Engineer: The target is a DUF6984 family protein from Sphingobacterium daejeonense: MENRNLNIQEVLFVESLLKDTVEWKKYILQLRTAKIIDLNVKYCLRFLLQEYNYNDIETFGSNMLQKQVIDLDSVPVLISLDLDRNGNLYELDVWKSDFSDISINIFDTKVVVVNRH

The starting antibody Fv is: VH: DVQLQESGPSLVKPSQTLSLTCSVTGDGNFLDLRSWIRKFPGNRLEYMGYVLYLGDAWYNPSLKSRISITRDTSKNQYYLDLNSVTTEDTATYYCANFKLYYWGQGTLVTVSA VL: DIVLTQSPATLSVTPGNSVSLSCRASQSDSNYFHWYQQKSHESPRLLIKYAQYSPSGIPSRFSGSGSGTDFTLSINSVETEDFGMYFCQQAAGGSMTFGGGTKLEIK

Modelled complex:
């Protein structure tokens, strides 16, 4: 299993999700020093944070936010940013609400992300 | 720790509506996506659908218009209604969270005359 | 819908031996693919996520592999507590579906 750096579009996209959160400075620092464990699931990112030992395996703790974007066929694509049990960045999950294929490029900065609250 | 608990009748007559409640306790900060799954006699699992935080739902096409999944955020509960049941709807019903990390204990519902 | 076919339907094993359980998808899929264990009188338990990753607390004797259409759950040195049902699950192609299950039982 290999990890990689985030590319600029991934960083900008996740930062755009974080901008309205209370602890945004903490999460942006985590994001900018993290690597990605490739889950081989389109648009899904598992963060490997710099402060973790290579032997530490953190687990899902909580959902920090949910947002959506509308695909070309008018079906919502759901976006979840999750924290681990320590309250640190864990995973970005993206799925289309009817489980069909996503047509738009989620990480394109032109995509409008709408808060579902 | 998050805990999910199903409740409702264990016996339902054919043509009636099966109504179940899932109560969520332990950790008050959860995923919005709440799911129902059932296990038939013979160990076949079927994902029935989910409901999102604001009440939007997705339903397995195999259940068509018979199914409704709703939630009450003030009670931290969500609900399954399955209309017009037959003996083929006899199954153990589970509620689970979004990623299916946490499952309830399951409740057996028998549909018989 | 993507159909998941698990084989064998029943697998008899002597504790201490190793086994592999197969799950095949009817068409090529992403690794949004999980394995669950269900022991008698218990609820399903997430065993492997994203084809190959173990959640915290899962014994190291369990491992997952595969991609595309062919996925495998391996259990090295089966223990008596491992007997029960094993299910695969996917979420793609317009559906979320489970395989038919493999029953692991004592020989």

Where does it sit?

Analyst: Across strands bearing Trp95 and the acidic Asp82, Glu91 and Asp93, and loops bearing Val41, Phe60 and Phe99. H: and L: mark the antibody's heavy and light chains, each numbered sequentially; unprefixed residues are the target's. Every structure and outcome here is predicted, with no affinity measurement behind it.

Engineer: H:Asn29, in CDR-H1, grazes Asn63. Does H:Asn29 to Leu favour binding or disfavour it?

Analyst: Neither, the predictions suggest. Leucine finds no lasting contact, so the start remains the best design so far.

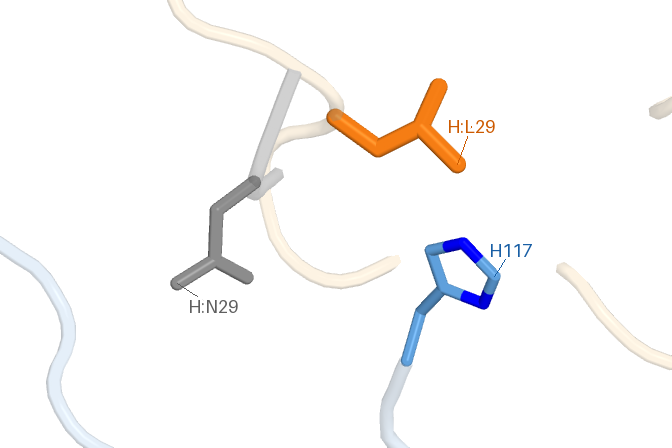
H:Asn29 to Leu near His117, with the old binder overlaid on the new pose; in close-ups, old side chains are gray, new ones orange and target residues blue. Here and below, any dashes link polar atoms that lie close in one sampled model; the text goes by what most predictions agree on, which may be fewer bonds.

Engineer: H:Asp32 rests against Gln66. Is binding diminished in the H:Asp32 to Thr variant?

Analyst: No, it is predicted to be about the same. Threonine brushes Asn63 and Gln66, and H:Asp56 gains a salt bridge with Arg116. The charge at H:32 seems dispensable.

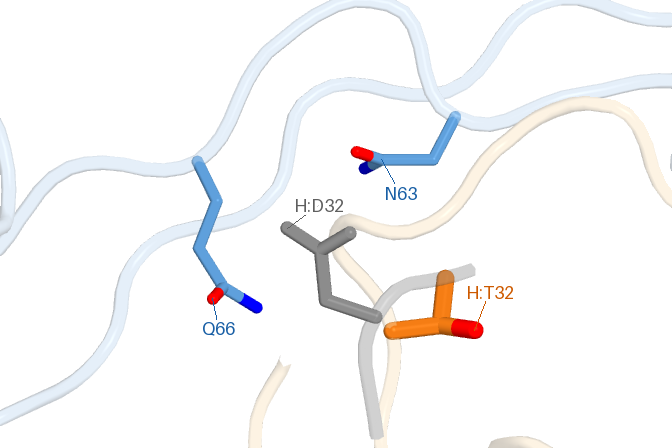
H:Asp32 to Thr, with Asn63 and Gln66.

Engineer: If you tried H:Asn29 to Thr, again replacing that light touch on Asn63, what would you anticipate?

Analyst: Essentially no predicted change. Like leucine, threonine makes no steady contact.

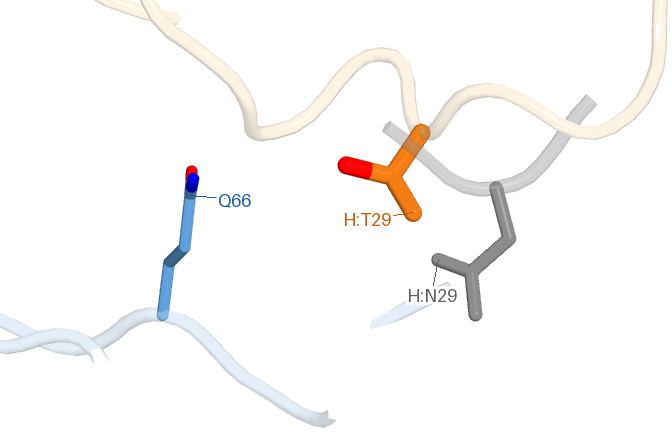
H:Asn29 to Thr near Gln66, with the old binder overlaid.

Engineer: H:Trp58, in CDR-H2, lies against Asp98 and Phe99. Does H:Trp58 to Gly favour binding?

Analyst: It is computed to make little difference. Glycine loses those contacts, but other residues around Phe99 may suffice.

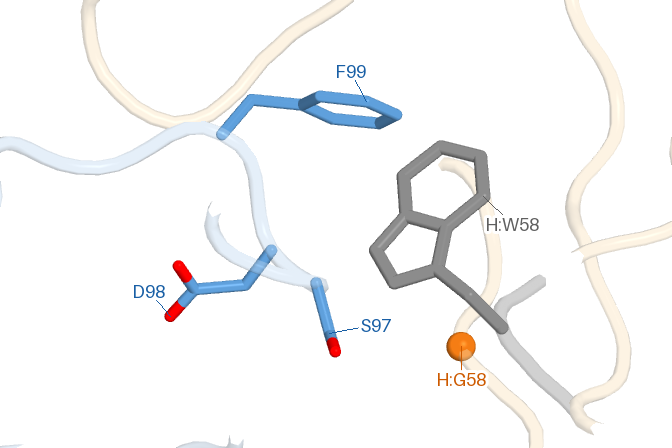
H:Trp58 to Gly, with Ser97, Asp98 and Phe99.

Engineer: H:Tyr50 meets Phe99 and hydrogen-bonds to the Ser97 backbone, while L:Ala92 skims Phe99. Is binding diminished with H:Tyr50 to Asp plus L:Ala92 to Pro?

Analyst: Yes, greatly in the prediction, and the complex cannot be placed reliably. Aspartate replaces an aromatic ring with a charge, and proline could distort CDR-L3; this step cannot separate them.

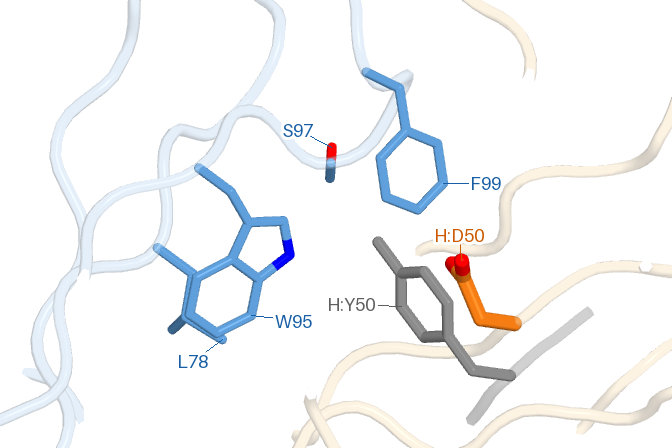
H:Tyr50 to Asp, with Leu78, Trp95, Ser97 and Phe99.

Engineer: H:Leu33 sits against Trp95. What would you anticipate from H:Leu33 to Ile?

Analyst: Much the same modelled binding. Isoleucine still meets Trp95, so either hydrophobic shape seems to serve. New contacts elsewhere, including a hydrogen bond from H:Tyr102 to the Phe60 backbone, bring no clear benefit.

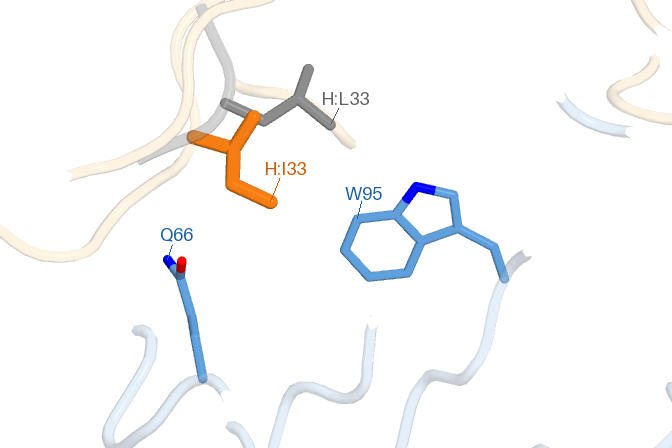
H:Leu33 to Ile, with Gln66 and Trp95.

Engineer: L:Gly94 forms a backbone-to-backbone hydrogen bond with Phe99. Does L:Gly94 to Asp favour binding or disfavour it?

Analyst: Disfavours it, by prediction. The bond survives and aspartate adds contact with Ser100, so the contacts don't explain the decline. Perhaps the charge clashes with nearby Asp98 and Asp101, or the loop needs glycine's flexibility.

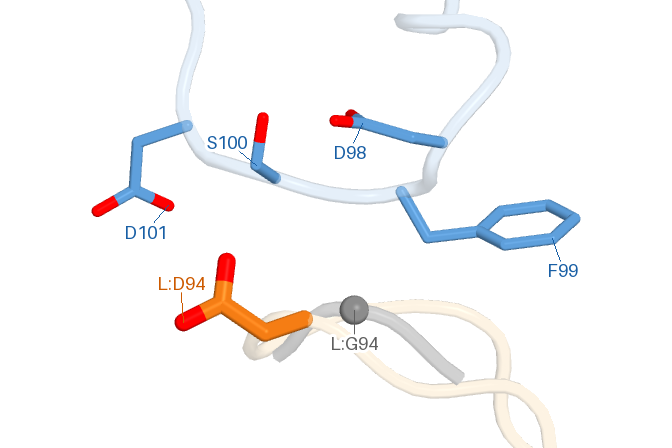
L:Gly94 to Asp, with Asp98, Phe99, Ser100 and Asp101.

Engineer: H:Trp58 leans on Asp98 and Phe99, which L:Ser95 only brushes. Is binding diminished with H:Trp58 to Gly plus L:Ser95 to Thr?

Analyst: Yes, predicted binding falls. Glycine makes no steady contact, threonine stays marginal, and L:Asn31 loses Asn40. Since the glycine alone is tolerated, the threonine or the combination is probably responsible.

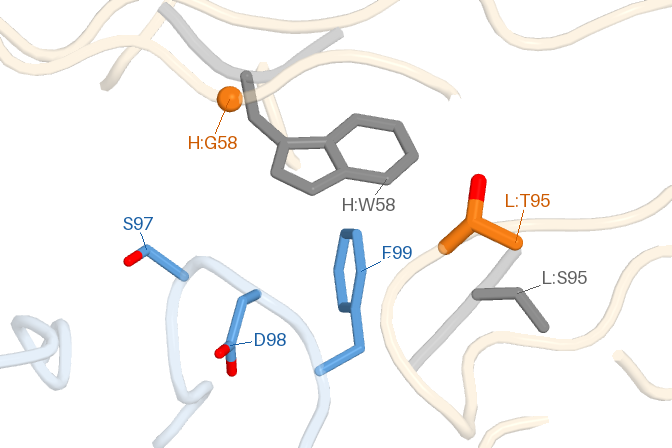
H:Trp58 to Gly and L:Ser95 to Thr, with Ser97, Asp98 and Phe99.

Engineer: H:Leu31 just reaches Asn63. What would you anticipate from H:Leu31 to Val?

Analyst: Essentially no computed change. Valine grazes Gln66 and His117, apparently trading one marginal role for another.

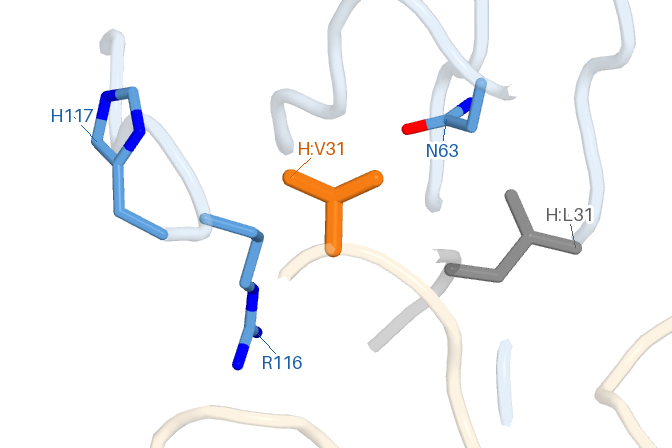
H:Leu31 to Val, with Asn63, Arg116 and His117 and the old binder overlaid.

Engineer: H:Trp58 contacts Asp98 and Phe99, and L:Ser56 contacts Thr59. Do H:Trp58 to Arg and L:Ser56 to Gln together favour binding or disfavour it?

Analyst: Neither, the modelling suggests. Arginine meets Val75 and glutamine meets Arg85, while L:Tyr32 gains a hydrogen bond to the Val94 backbone. Gains may simply offset losses.

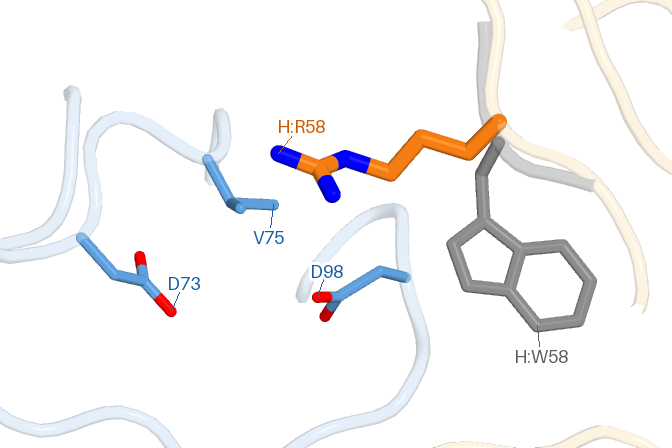
H:Trp58 to Arg, with Asp73, Val75 and Asp98 and the old binder overlaid.

Engineer: H:Phe30 has only slight contact with Asn63. Is binding diminished in the H:Phe30 to Leu variant?

Analyst: No, it is predicted to hold about level. Leucine makes no lasting contact, suggesting the ring contributes little. The start is still the best design so far.

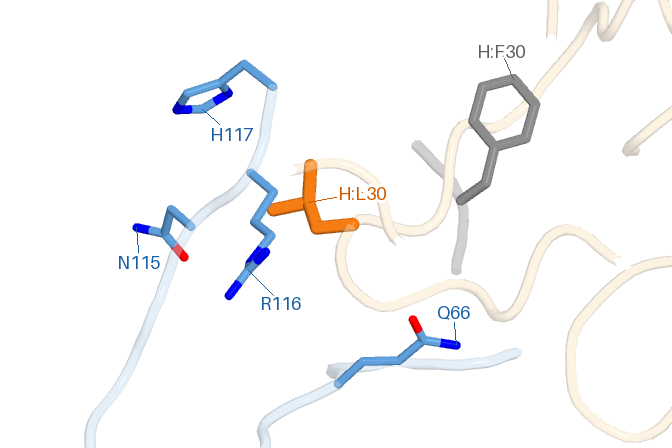
H:Phe30 to Leu, with Gln66, Asn115, Arg116 and His117 and the old binder overlaid.

Engineer: With H:Phe30 skimming Asn63 and L:Ser56 against Thr59, what would you anticipate from H:Phe30 to Asn plus L:Ser56 to Lys?

Analyst: A predicted improvement, and both carry forward into the best design so far. Asparagine has no steady partner, while lysine forms a salt bridge with Glu58. Elsewhere, the H:Leu31 backbone hydrogen-bonds to Gln66, H:Leu33 reaches Gln66, and H:Tyr50 reaches Leu78. Charge pairing or a resettled CDR-H1 could explain it; neither mutation is tested alone.

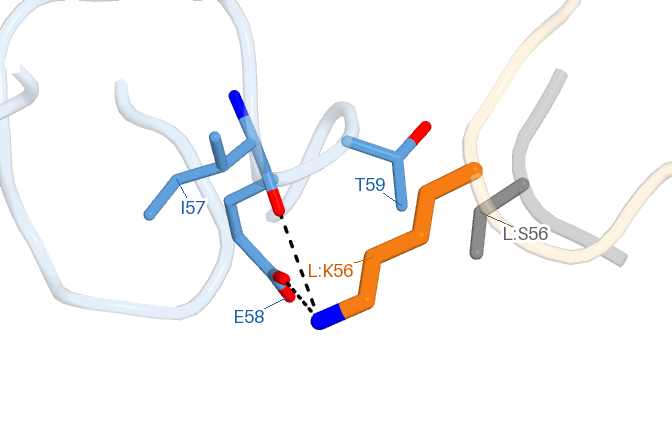
L:Ser56 to Lys, with Ile57, Glu58 and Thr59.

Engineer: In that design, H:Lys99 of CDR-H3 touches Phe60 and forms salt bridges with Asp82, Glu91 and Asp93. Does H:Lys99 to Arg favour binding or disfavour it?

Analyst: Disfavours it, in the predictions, so lysine stays. Arginine keeps Asp82 and Asp93 and hydrogen-bonds to Ser80, but loses Glu91 and Phe60. H:Tyr50 also loses a hydrogen bond to Trp95. Arginine's broad tip probably fits this acidic cluster less well.

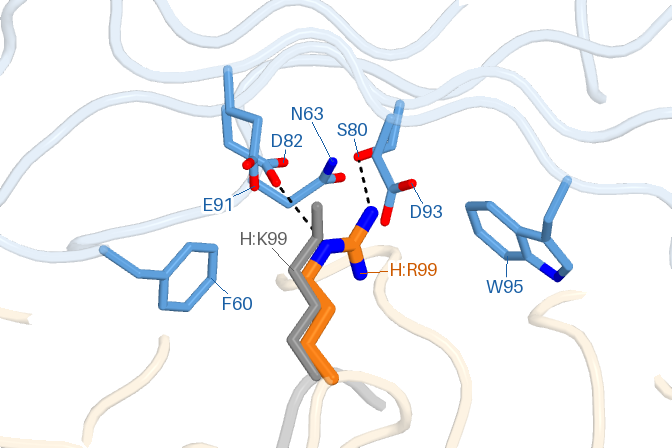
H:Lys99 to Arg, with Phe60, Asn63, Ser80, Asp82, Glu91, Asp93 and Trp95.

Engineer: H:Asp32 now only brushes Asn63 and Gln66. Is binding diminished in the H:Asp32 to Leu variant?

Analyst: Yes, predicted binding drops sharply. Leucine settles against Asn63, but H:Asn29 loses a hydrogen bond to that residue's backbone, H:Leu33 loses Gln66, and H:Tyr50 loses Leu78. Threonine is tolerated in the starting design, so hydrophobic bulk in a polar spot seems a likelier cause than lost charge.

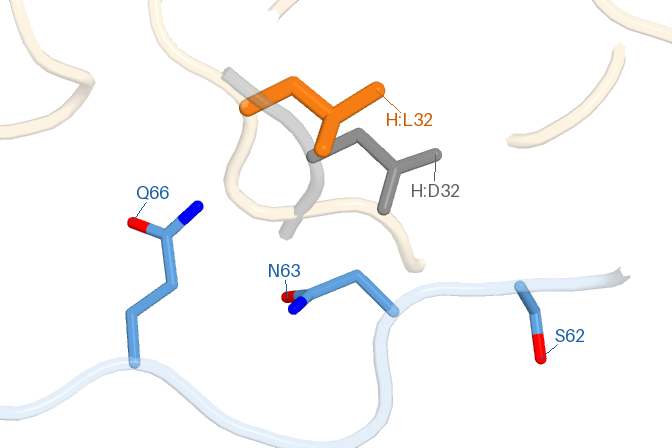
H:Asp32 to Leu, with Ser62, Asn63 and Gln66.

Engineer: L:Ala91, in CDR-L3, touches Phe99. What would you anticipate from L:Ala91 to Arg?

Analyst: An improvement in computed binding, giving a new best design so far. Arginine lies against Trp95 and Phe99 and forms a salt bridge with Asp93, which loses its hydrogen bond from L:Tyr32. A long, positive side chain plausibly suits aromatic rings beside an acid. L:Lys49 also gains bonds to Tyr90 and Glu91.

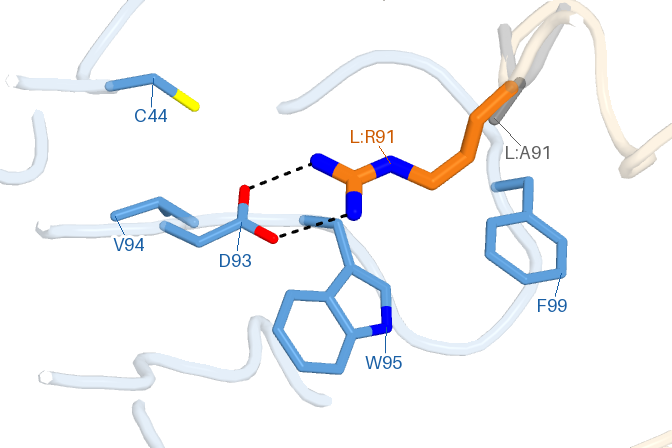
L:Ala91 to Arg, with Cys44, Asp93, Val94, Trp95 and Phe99.

Engineer: L:Pro55, in CDR-L2, grazes Thr59. Does L:Pro55 to Gln favour binding or disfavour it?

Analyst: Favours it, by prediction, and it is kept. Glutamine hydrogen-bonds to Thr59, which proline's side chain cannot do. That may outweigh losing the salt bridge from L:Lys49 to Glu91 and the contact of L:Tyr53 with Tyr54.

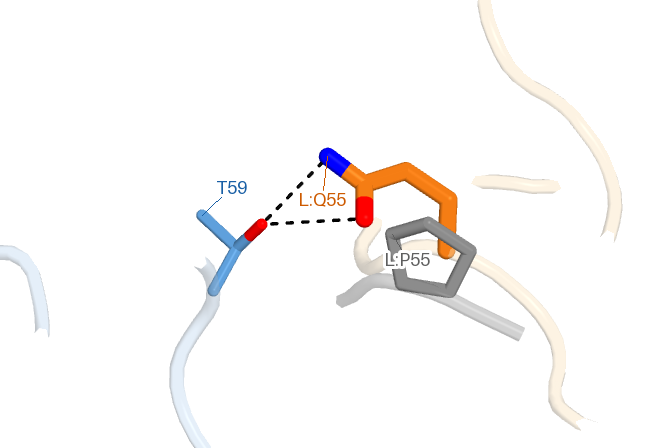
L:Pro55 to Gln, with Thr59.

Engineer: Which design is best overall?

Analyst: The one combining H:Phe30 to Asn, L:Ser56 to Lys, L:Ala91 to Arg and L:Pro55 to Gln. It is predicted to bind far better than the start, with a confidently modelled interface: VH: DVQLQESGPSLVKPSQTLSLTCSVTGDGNNLDLRSWIRKFPGNRLEYMGYVLYLGDAWYNPSLKSRISITRDTSKNQYYLDLNSVTTEDTATYYCANFKLYYWGQGTLVTVSA VL: DIVLTQSPATLSVTPGNSVSLSCRASQSDSNYFHWYQQKSHESPRLLIKYAQYSQKGIPSRFSGSGSGTDFTLSINSVETEDFGMYFCQQRAGGSMTFGGGTKLEIK

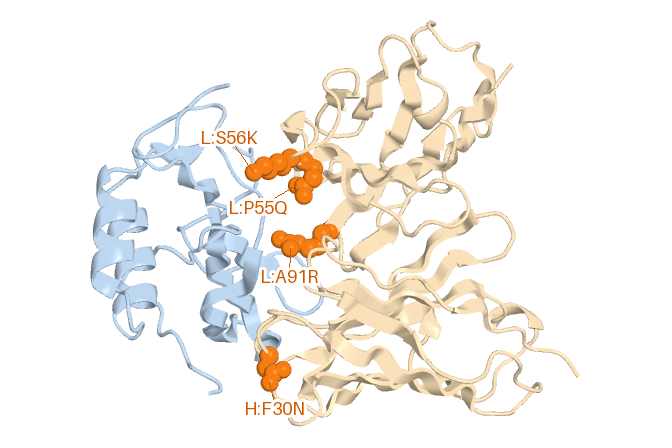
The final complex, with the target pale blue, the binder pale orange and side chains that differ from the start as orange spheres.

Engineer: What does this target want from a binder?

Analyst: The predictions favour well-fitted positive side chains facing its acids: lysine at H:99 for Asp82, Glu91 and Asp93, and arginine at L:91 for Asp93, Trp95 and Phe99. They favour glutamine at L:55 for Thr59, and possibly lysine at L:56 for Glu58.

Aromatic and hydrophobic residues carry much of the remaining modelled interface, though most are untested individually. H:Leu33, H:Tyr50 and H:Phe98 surround Trp95, H:Tyr101 and H:Tyr102 meet Phe60, and L:Tyr32, L:Tyr50 and L:Tyr53 cover the patch from Ile37 to Val41. H:29 to H:31 and H:58 look comparatively tolerant.

The predictions favour keeping H:32 small and polar and L:94 as glycine. They argue against leucine at H:32, aspartate at L:94 and arginine at H:99, and against pairing aspartate at H:50 with proline at L:92, or glycine at H:58 with threonine at L:95.